The target is the HigA family addiction module antidote protein from Gammaproteobacteria.

Target sequence: MACMHPGKVLLQQYLAPLKLSQNKLARAIKVPPRRINEIVHAKRAVTADTATRLAIYFGGSATYWMHLQAEYDIEKVRKTITIQLSTIPSPLHATPELIDDGKKLPHPTPTNNIKNRIMR

Starting binder sequence: HPLSEEEKKREFLRLRRELQRLMYRLYDRLSPEEFRRLFERTQRAIRENKGDPRRGMREAIRIAREAERASQ

Backbone model:
């Protein structure tokens, strides 16, 4: 298991340790409570909009949340259609395993000054 | 004096940010499989310490720093 849904990260690593309710978070970042609930239950993806709001509120990087979501989405596709994916030809390169082993995600851009100011 | 609840929350978020910075650096240095295993180890440390979230963060940071040393 390499990829946890960002909603589980939000619940387990932010809300629970901070004893912060979903409703309080939703009010603080100005989104409907249903959006937070669906994210926490892995029924809704973290979008760039939500990732930005979370980064402002908790500190850190919106790109981090987007990486978590991207890794989760890619792994879900790999698990769901493995047989179909194995039929895709690789006429331009060697075996795909070495090309896209999760390294195609954008590197986080250092935005530390912006992130730190928002957290402060 | 024991920390107030607000001081505990501020310290937790400080530790959380430190862990995030370490994981960003390691994402660039480790293979995808190595990073996934590291991430899983840090998640386990956090889960096993849910009653003391700051301890969970400190353990996750220790694990990440070990991985960083090993990758140099």
């Amino acid at each position: 298991m390499a990829c946890m849904h960002p909603g589980k990260v939000l619940l387990q690593q932010y809300l629970a340790p901070l004893k912060l309710s979903q409703n309080k978070l939703a009010r603080a970042i100005k989104v409907p409570p249903r959006r937070i609930n669906e994210i926490v239950h892995a029924k809704r993806a973290v979008t760039a909009d939500t990732a930005t709001r979370l980064a402002i509120y908790f500190g850190g990087s919106a790109t981090y949340w987007m990486h978590l979501q991207a890794e989760y989405d890619i792994e879900k596709v790999r698990k769901t259609i493995t047989i179909q994916l194995s039929t895709i030809p690789s006429p331009l390169h060697a075996t795909p395993e070495l090309i896209d082993d999760g390294k195609k995600l954008p590197h986080p851009t250092p935005t530390n000054n912006i992130k730190n100011r928002i957290m402060r | 004096h024991p920390l107030s609840e607000e001081e505990k929350k501020r310290e937790f978020l400080r530790l959380r940010r430190e862990l995030q910075r370490l994981m960003y650096r390691l994402y660039d240095r480790l293979s995808p499989e190595e990073f996934r295993r590291l991430f899983e180890r840090t998640q386990r440390a956090i889960r096993e310490n849910k009653g003391d979230p700051r301890r969970g963060m400190r353990e996750a940071i220790r694990i990440a720093r070990e991985a960083e040393r090993a990758s140099q």

Every structure and outcome here is a computer prediction, with nothing measured in the laboratory.

## Variant 1

What does Lys9Ser do in the binder's first helix, given that the starting design has no reliable placement on the target?

Result: Computed binding is about the same, and the start remains the current lead. The placement is still uncertain, so there are no contacts to interpret.

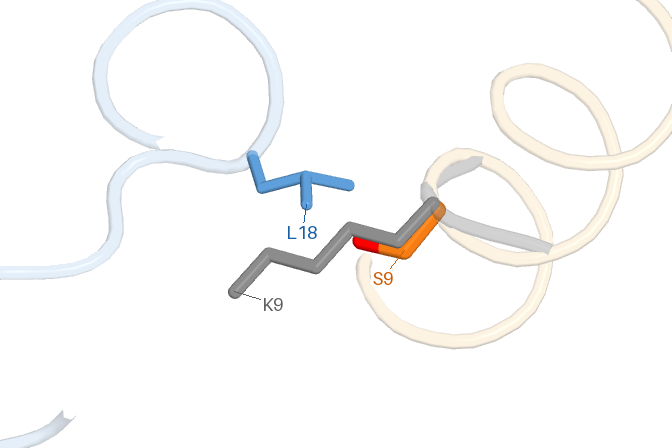
Lys9Ser near target Leu18, with the old binder overlaid on the new pose (old side chain gray, new orange, target residues blue). In every panel, a dashed line is a polar contact in that particular model; a bond that most other predictions lack is treated as absent in the text.

## Variant 2

Does Tyr27Phe, which removes a hydroxyl from a first-helix residue with no established partner, make a difference?

Result: Predicted affinity holds level, and the change is dropped. The binder still has no settled position.

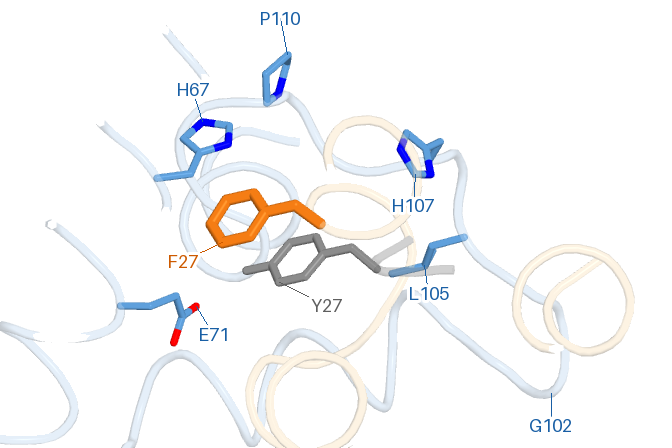
Tyr27Phe, with target residues including His67 and Glu71.

## Variant 3

In the binder's second helix, Phe39 also has no dependable contacts. What happens when Phe39Met swaps its ring for a flexible chain?

Result: Computed binding is essentially unchanged, so Phe39 stays. Met39 makes no lasting contact with the target.

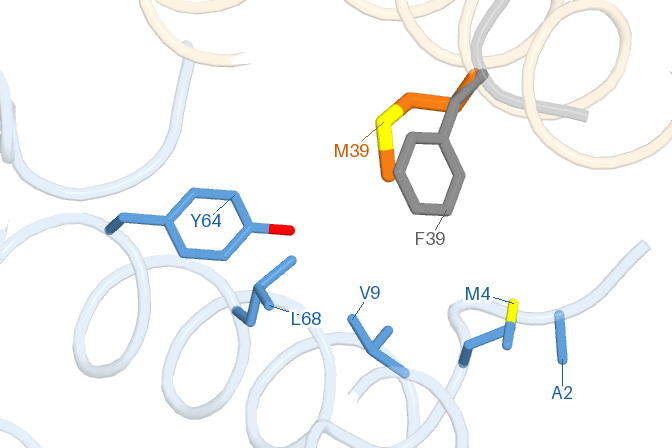
Phe39Met, with target residues including Met4, Tyr64 and Leu68.

## Variant 4

How does the unplaced binder respond to Arg16Tyr in the first helix, Ser31Arg in the following loop and Ile46Phe in the second helix?

Result: Computed binding goes down, and all three are discarded. Without a trustworthy pose, the loss cannot be traced to any one change.

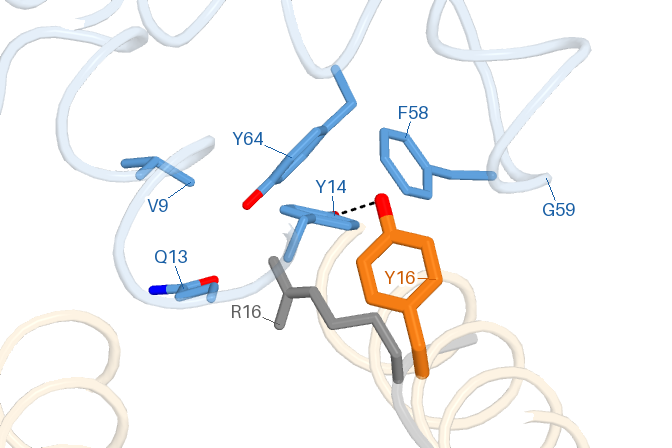
Arg16Tyr, with target residues including Gln13, Tyr14 and Phe58.

## Variant 5

Binder Pro32 begins the second helix and has no defined partner. What comes of Pro32His?

Result: Predicted affinity is similar, and the current lead stands. His32 hydrogen-bonds to target Glu71 and Arg78, but these bonds may only replace ones made with water.

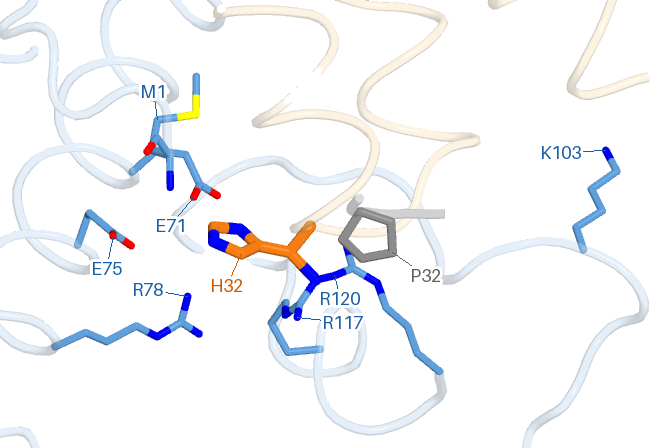
Pro32His, with target residues including Glu71 and Arg78.

## Variant 6

What if Gln20Glu puts a negative charge on the binder's first helix, where contacts are still unresolved?

Result: Computed binding stays about where it was, and Gln20 is retained. The pose is too uncertain to show what the charge would meet.

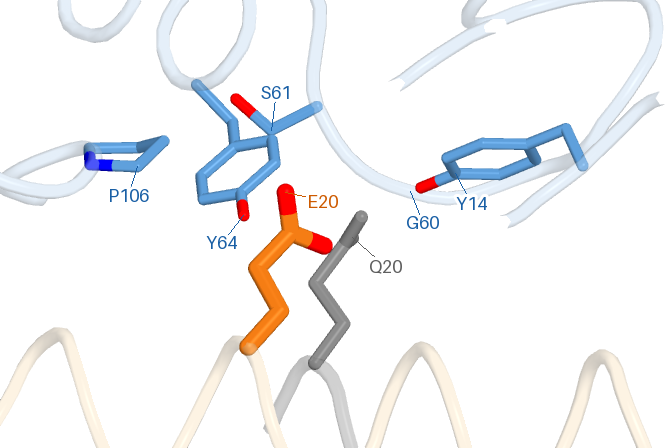
Gln20Glu, with target residues including Tyr14, Ser61 and Tyr64.

## Variant 7

Arg17Lys, Gln20Tyr and Asp28Thr alter three first-helix residues without established contacts. How do they fare together?

Result: Predicted affinity is lower, so the start remains the current lead. No reliable contacts emerge to explain why.

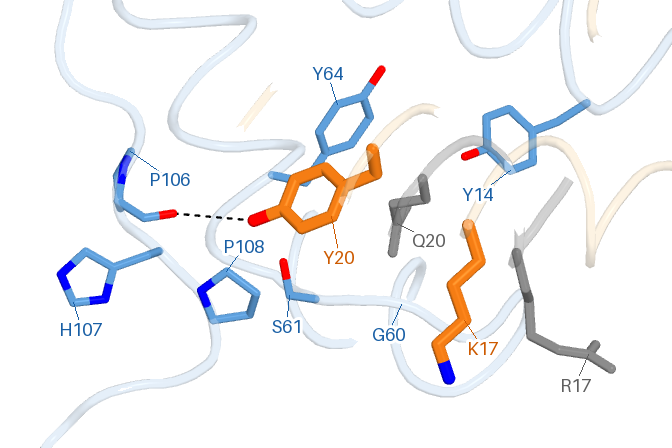
Gln20Tyr and Arg17Lys, with target residues including Tyr14, Gly60 and Ser61.

## Variant 8

Binder Tyr24, also in the first helix, has no defined partner. What follows when Tyr24Asn trades its ring for a small amide?

Result: Computed binding goes up, and this variant becomes the current lead. The binder now has a defined position, with Asn24 just brushing target Ser61, Tyr64 and His67. Such light contact suggests that the benefit comes from removing bulk that kept the helix from settling.

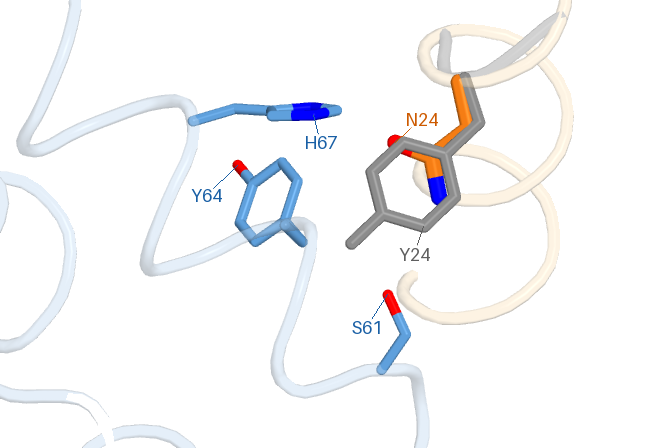
Tyr24Asn beside target Ser61, Tyr64 and His67, with the old binder overlaid on the new pose.

## Variant 9

Leu19, in the binder's first helix, makes no consistent contact with the target. What is the effect of Leu19Phe?

Result: Predicted affinity is much higher, and the change is kept. Phe19 rests against target Tyr64. Binder Met23 now also meets that tyrosine, while binder Asn24 and Phe35 pack against target His67 and Glu71, respectively. The larger ring probably fills space that leucine could not, seating both helices.

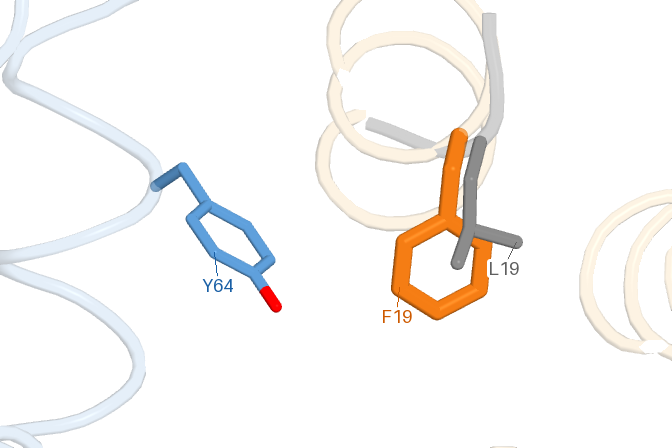
Leu19Phe beside target Tyr64.

## Variant 10

Earlier in the same helix, binder Phe12 lies against target Pro17 and Leu18. How does Phe12Thr compare?

Result: Computed binding goes down sharply, so Phe12 stays. Thr12 reaches only target Leu18, and binder Asn24 loses its packing with target His67. Threonine seems too small to cover this nonpolar patch, and its branched shape is also less suited to a helix.

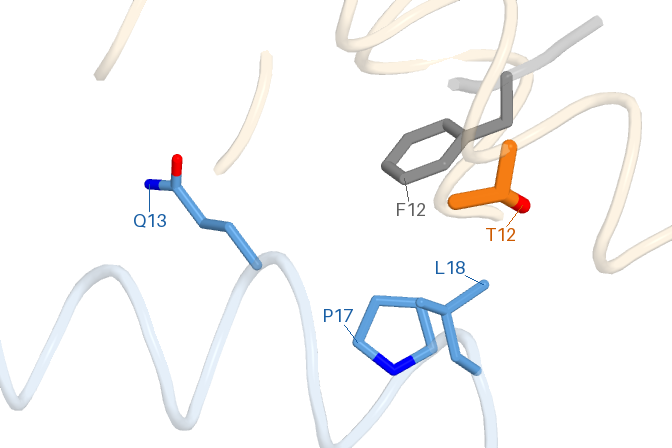
Phe12Thr beside target Gln13, Pro17 and Leu18.

## Variant 11

Binder Asn24 now hydrogen-bonds to target Ser61 and His67 and sits against target Tyr64 and His67. What does Asn24Pro do?

Result: Predicted affinity is far lower, and the change is rejected. The binder no longer docks reliably. Proline cannot make the amide's hydrogen bonds and tends to kink a helix, either of which could account for the loss.

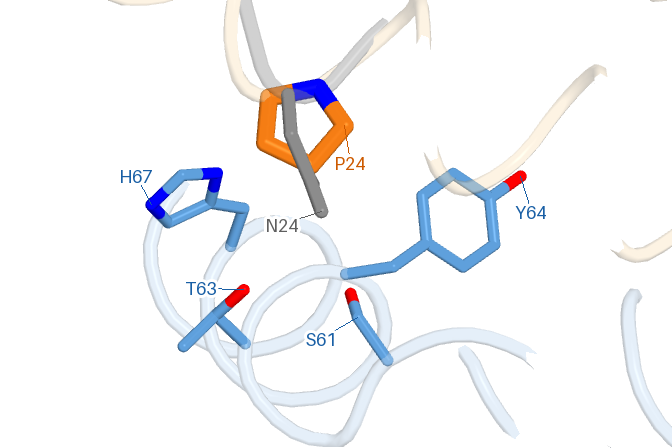
Asn24Pro, with target Ser61, Thr63, Tyr64 and His67.

## Variant 12

What about Phe12Tyr, which adds a hydroxyl to the binder ring touching target Pro17 and Leu18?

Result: Computed binding goes up, making this the current lead. Tyr12 packs against target Gln13 and Pro17 and hydrogen-bonds to the backbone of that glutamine. Taken with the threonine variant, this suggests that the ring supplies coverage and the hydroxyl adds a polar anchor.

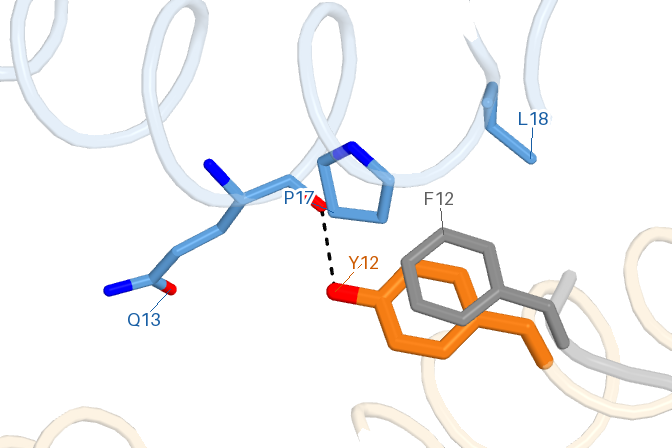
Phe12Tyr beside target Gln13, Pro17 and Leu18.

## Variant 13

Binder Asn24 bonds to target Ser61 and His67. In the binder's second helix, Glu34 has no stable partner, while Gln43 touches target Met4 and hydrogen-bonds to target Gln13. What happens with Asn24Trp, Glu34Arg and Gln43Glu combined?

Result: Predicted affinity is much lower, and none is carried forward. The pose becomes uncertain. Tryptophan may crowd position 24, as tyrosine apparently did, and Glu43 may disturb the bond to target Gln13, but this variant cannot separate the effects.

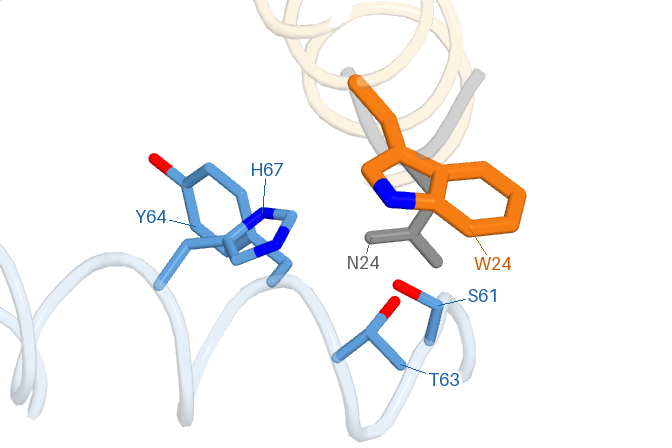
Asn24Trp, with target Ser61, Thr63, Tyr64 and His67.

## Variant 14

Binder Arg16 hydrogen-bonds to target Gln13 and Tyr14 and leans on the latter. In the second helix, binder Phe35 contacts target Glu71, and binder Phe39 contacts target Leu68. How do Arg16Met, Phe35Tyr and Phe39Met fare together?

Result: Computed binding goes up, and all three join the current lead. Met16 keeps the packing with target Tyr14 without the hydrogen bonds, Tyr35 stays against target Glu71, and Met39 meets target Cys3 and Glu71. The binder shifts, parting its Leu13 from target Phe58 and breaking the salt bridge from its Arg36 to target Glu75.

Flexible methionines may allow a closer fit, but no single change can take the credit. Phe39Met alone made little difference, though that was in the poorly placed starting design.

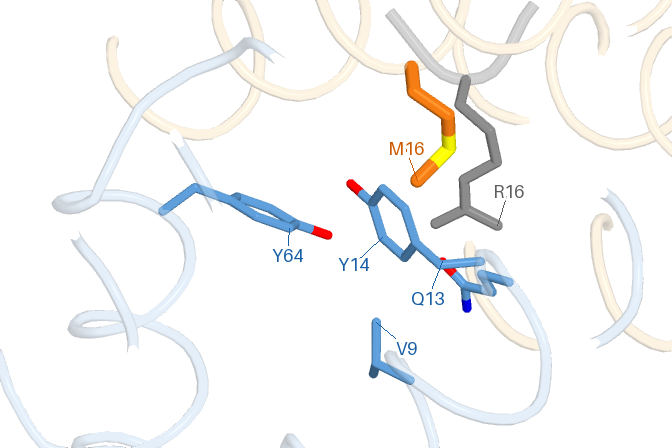
Arg16Met, with target Val9, Gln13, Tyr14 and Tyr64.

## Variant 15

Asp28Ala, Ser31Met and Glu34Asp lie in and around the loop joining the binder's first two helices. None of the old residues steadily touches the target, so what does replacing them do?

Result: Predicted affinity is comparable, and the current lead stands. The pose moves and binder Glu40 meets target Ala2, but the new side chains find no lasting partners, which probably explains the lack of effect.

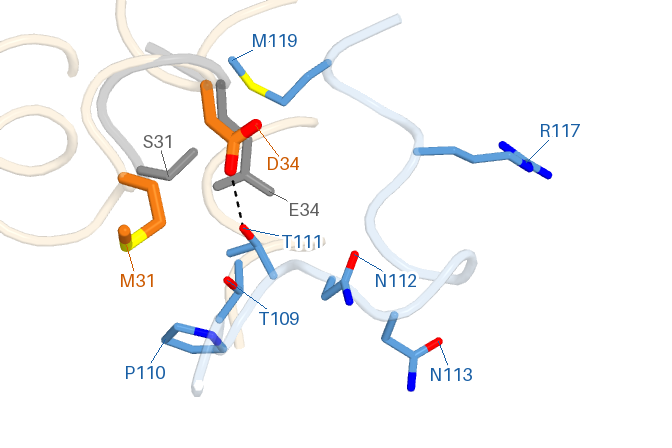
Ser31Met and Glu34Asp, with target residues including Pro110, Asn112 and Arg117.

## Variant 16

Does Glu34Arg on its own, a charge reversal at a binder position with no stable target contact, alter the prediction?

Result: Computed binding holds level, so Glu34 stays. Arg34 finds no steady partner either, and binder Glu40 comes near the similarly charged target Glu75. This suggests that the drop in variant 13 owed more to its other two changes.

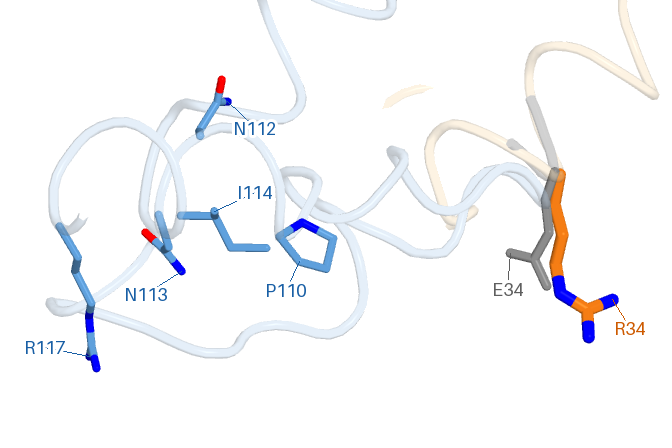
Glu34Arg, with target residues including Asn112, Asn113 and Arg117.

## What the target favors

The best design overall is variant 14, with far higher predicted affinity than the start. It carries Phe12Tyr, Arg16Met, Leu19Phe, Tyr24Asn, Phe35Tyr and Phe39Met.

Final binder sequence: HPLSEEEKKREYLRLMREFQRLMNRLYDRLSPEEYRRLMERTQRAIRENKGDPRRGMREAIRIAREAERASQ

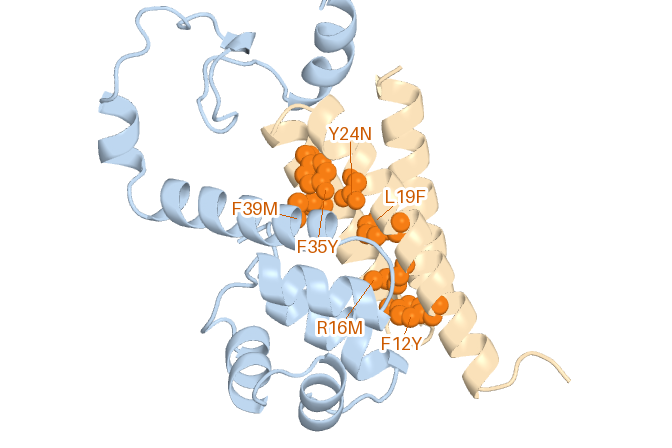
The final complex, with the target pale blue, the binder pale orange and side chains that differ from the start as orange spheres.

The predictions favor an interface built mainly on the binder's first helix. The clearest preferences are an aromatic ring at position 19 against target Tyr64, a tyrosine at 12 to cover target Pro17 and bond to the backbone of target Gln13, and a small polar residue at 24 to bond to target Ser61 and His67.

Other modelled contacts support these, although their individual worth is less certain. Binder Met16 and Gln20 engage target Tyr14, binder Met23 meets target Tyr64, and binder Lys9 and Leu13 cover target Leu18. Binder Tyr27, Tyr35, Arg36 and Met39 gather around target Glu71, while binder Gln43 bonds to target Gln13.

The predictions argue against proline or a bulky ring at binder position 24 and a short side chain such as threonine at 12. They show little to gain from the changes tried at 28, 31, 32 and 34.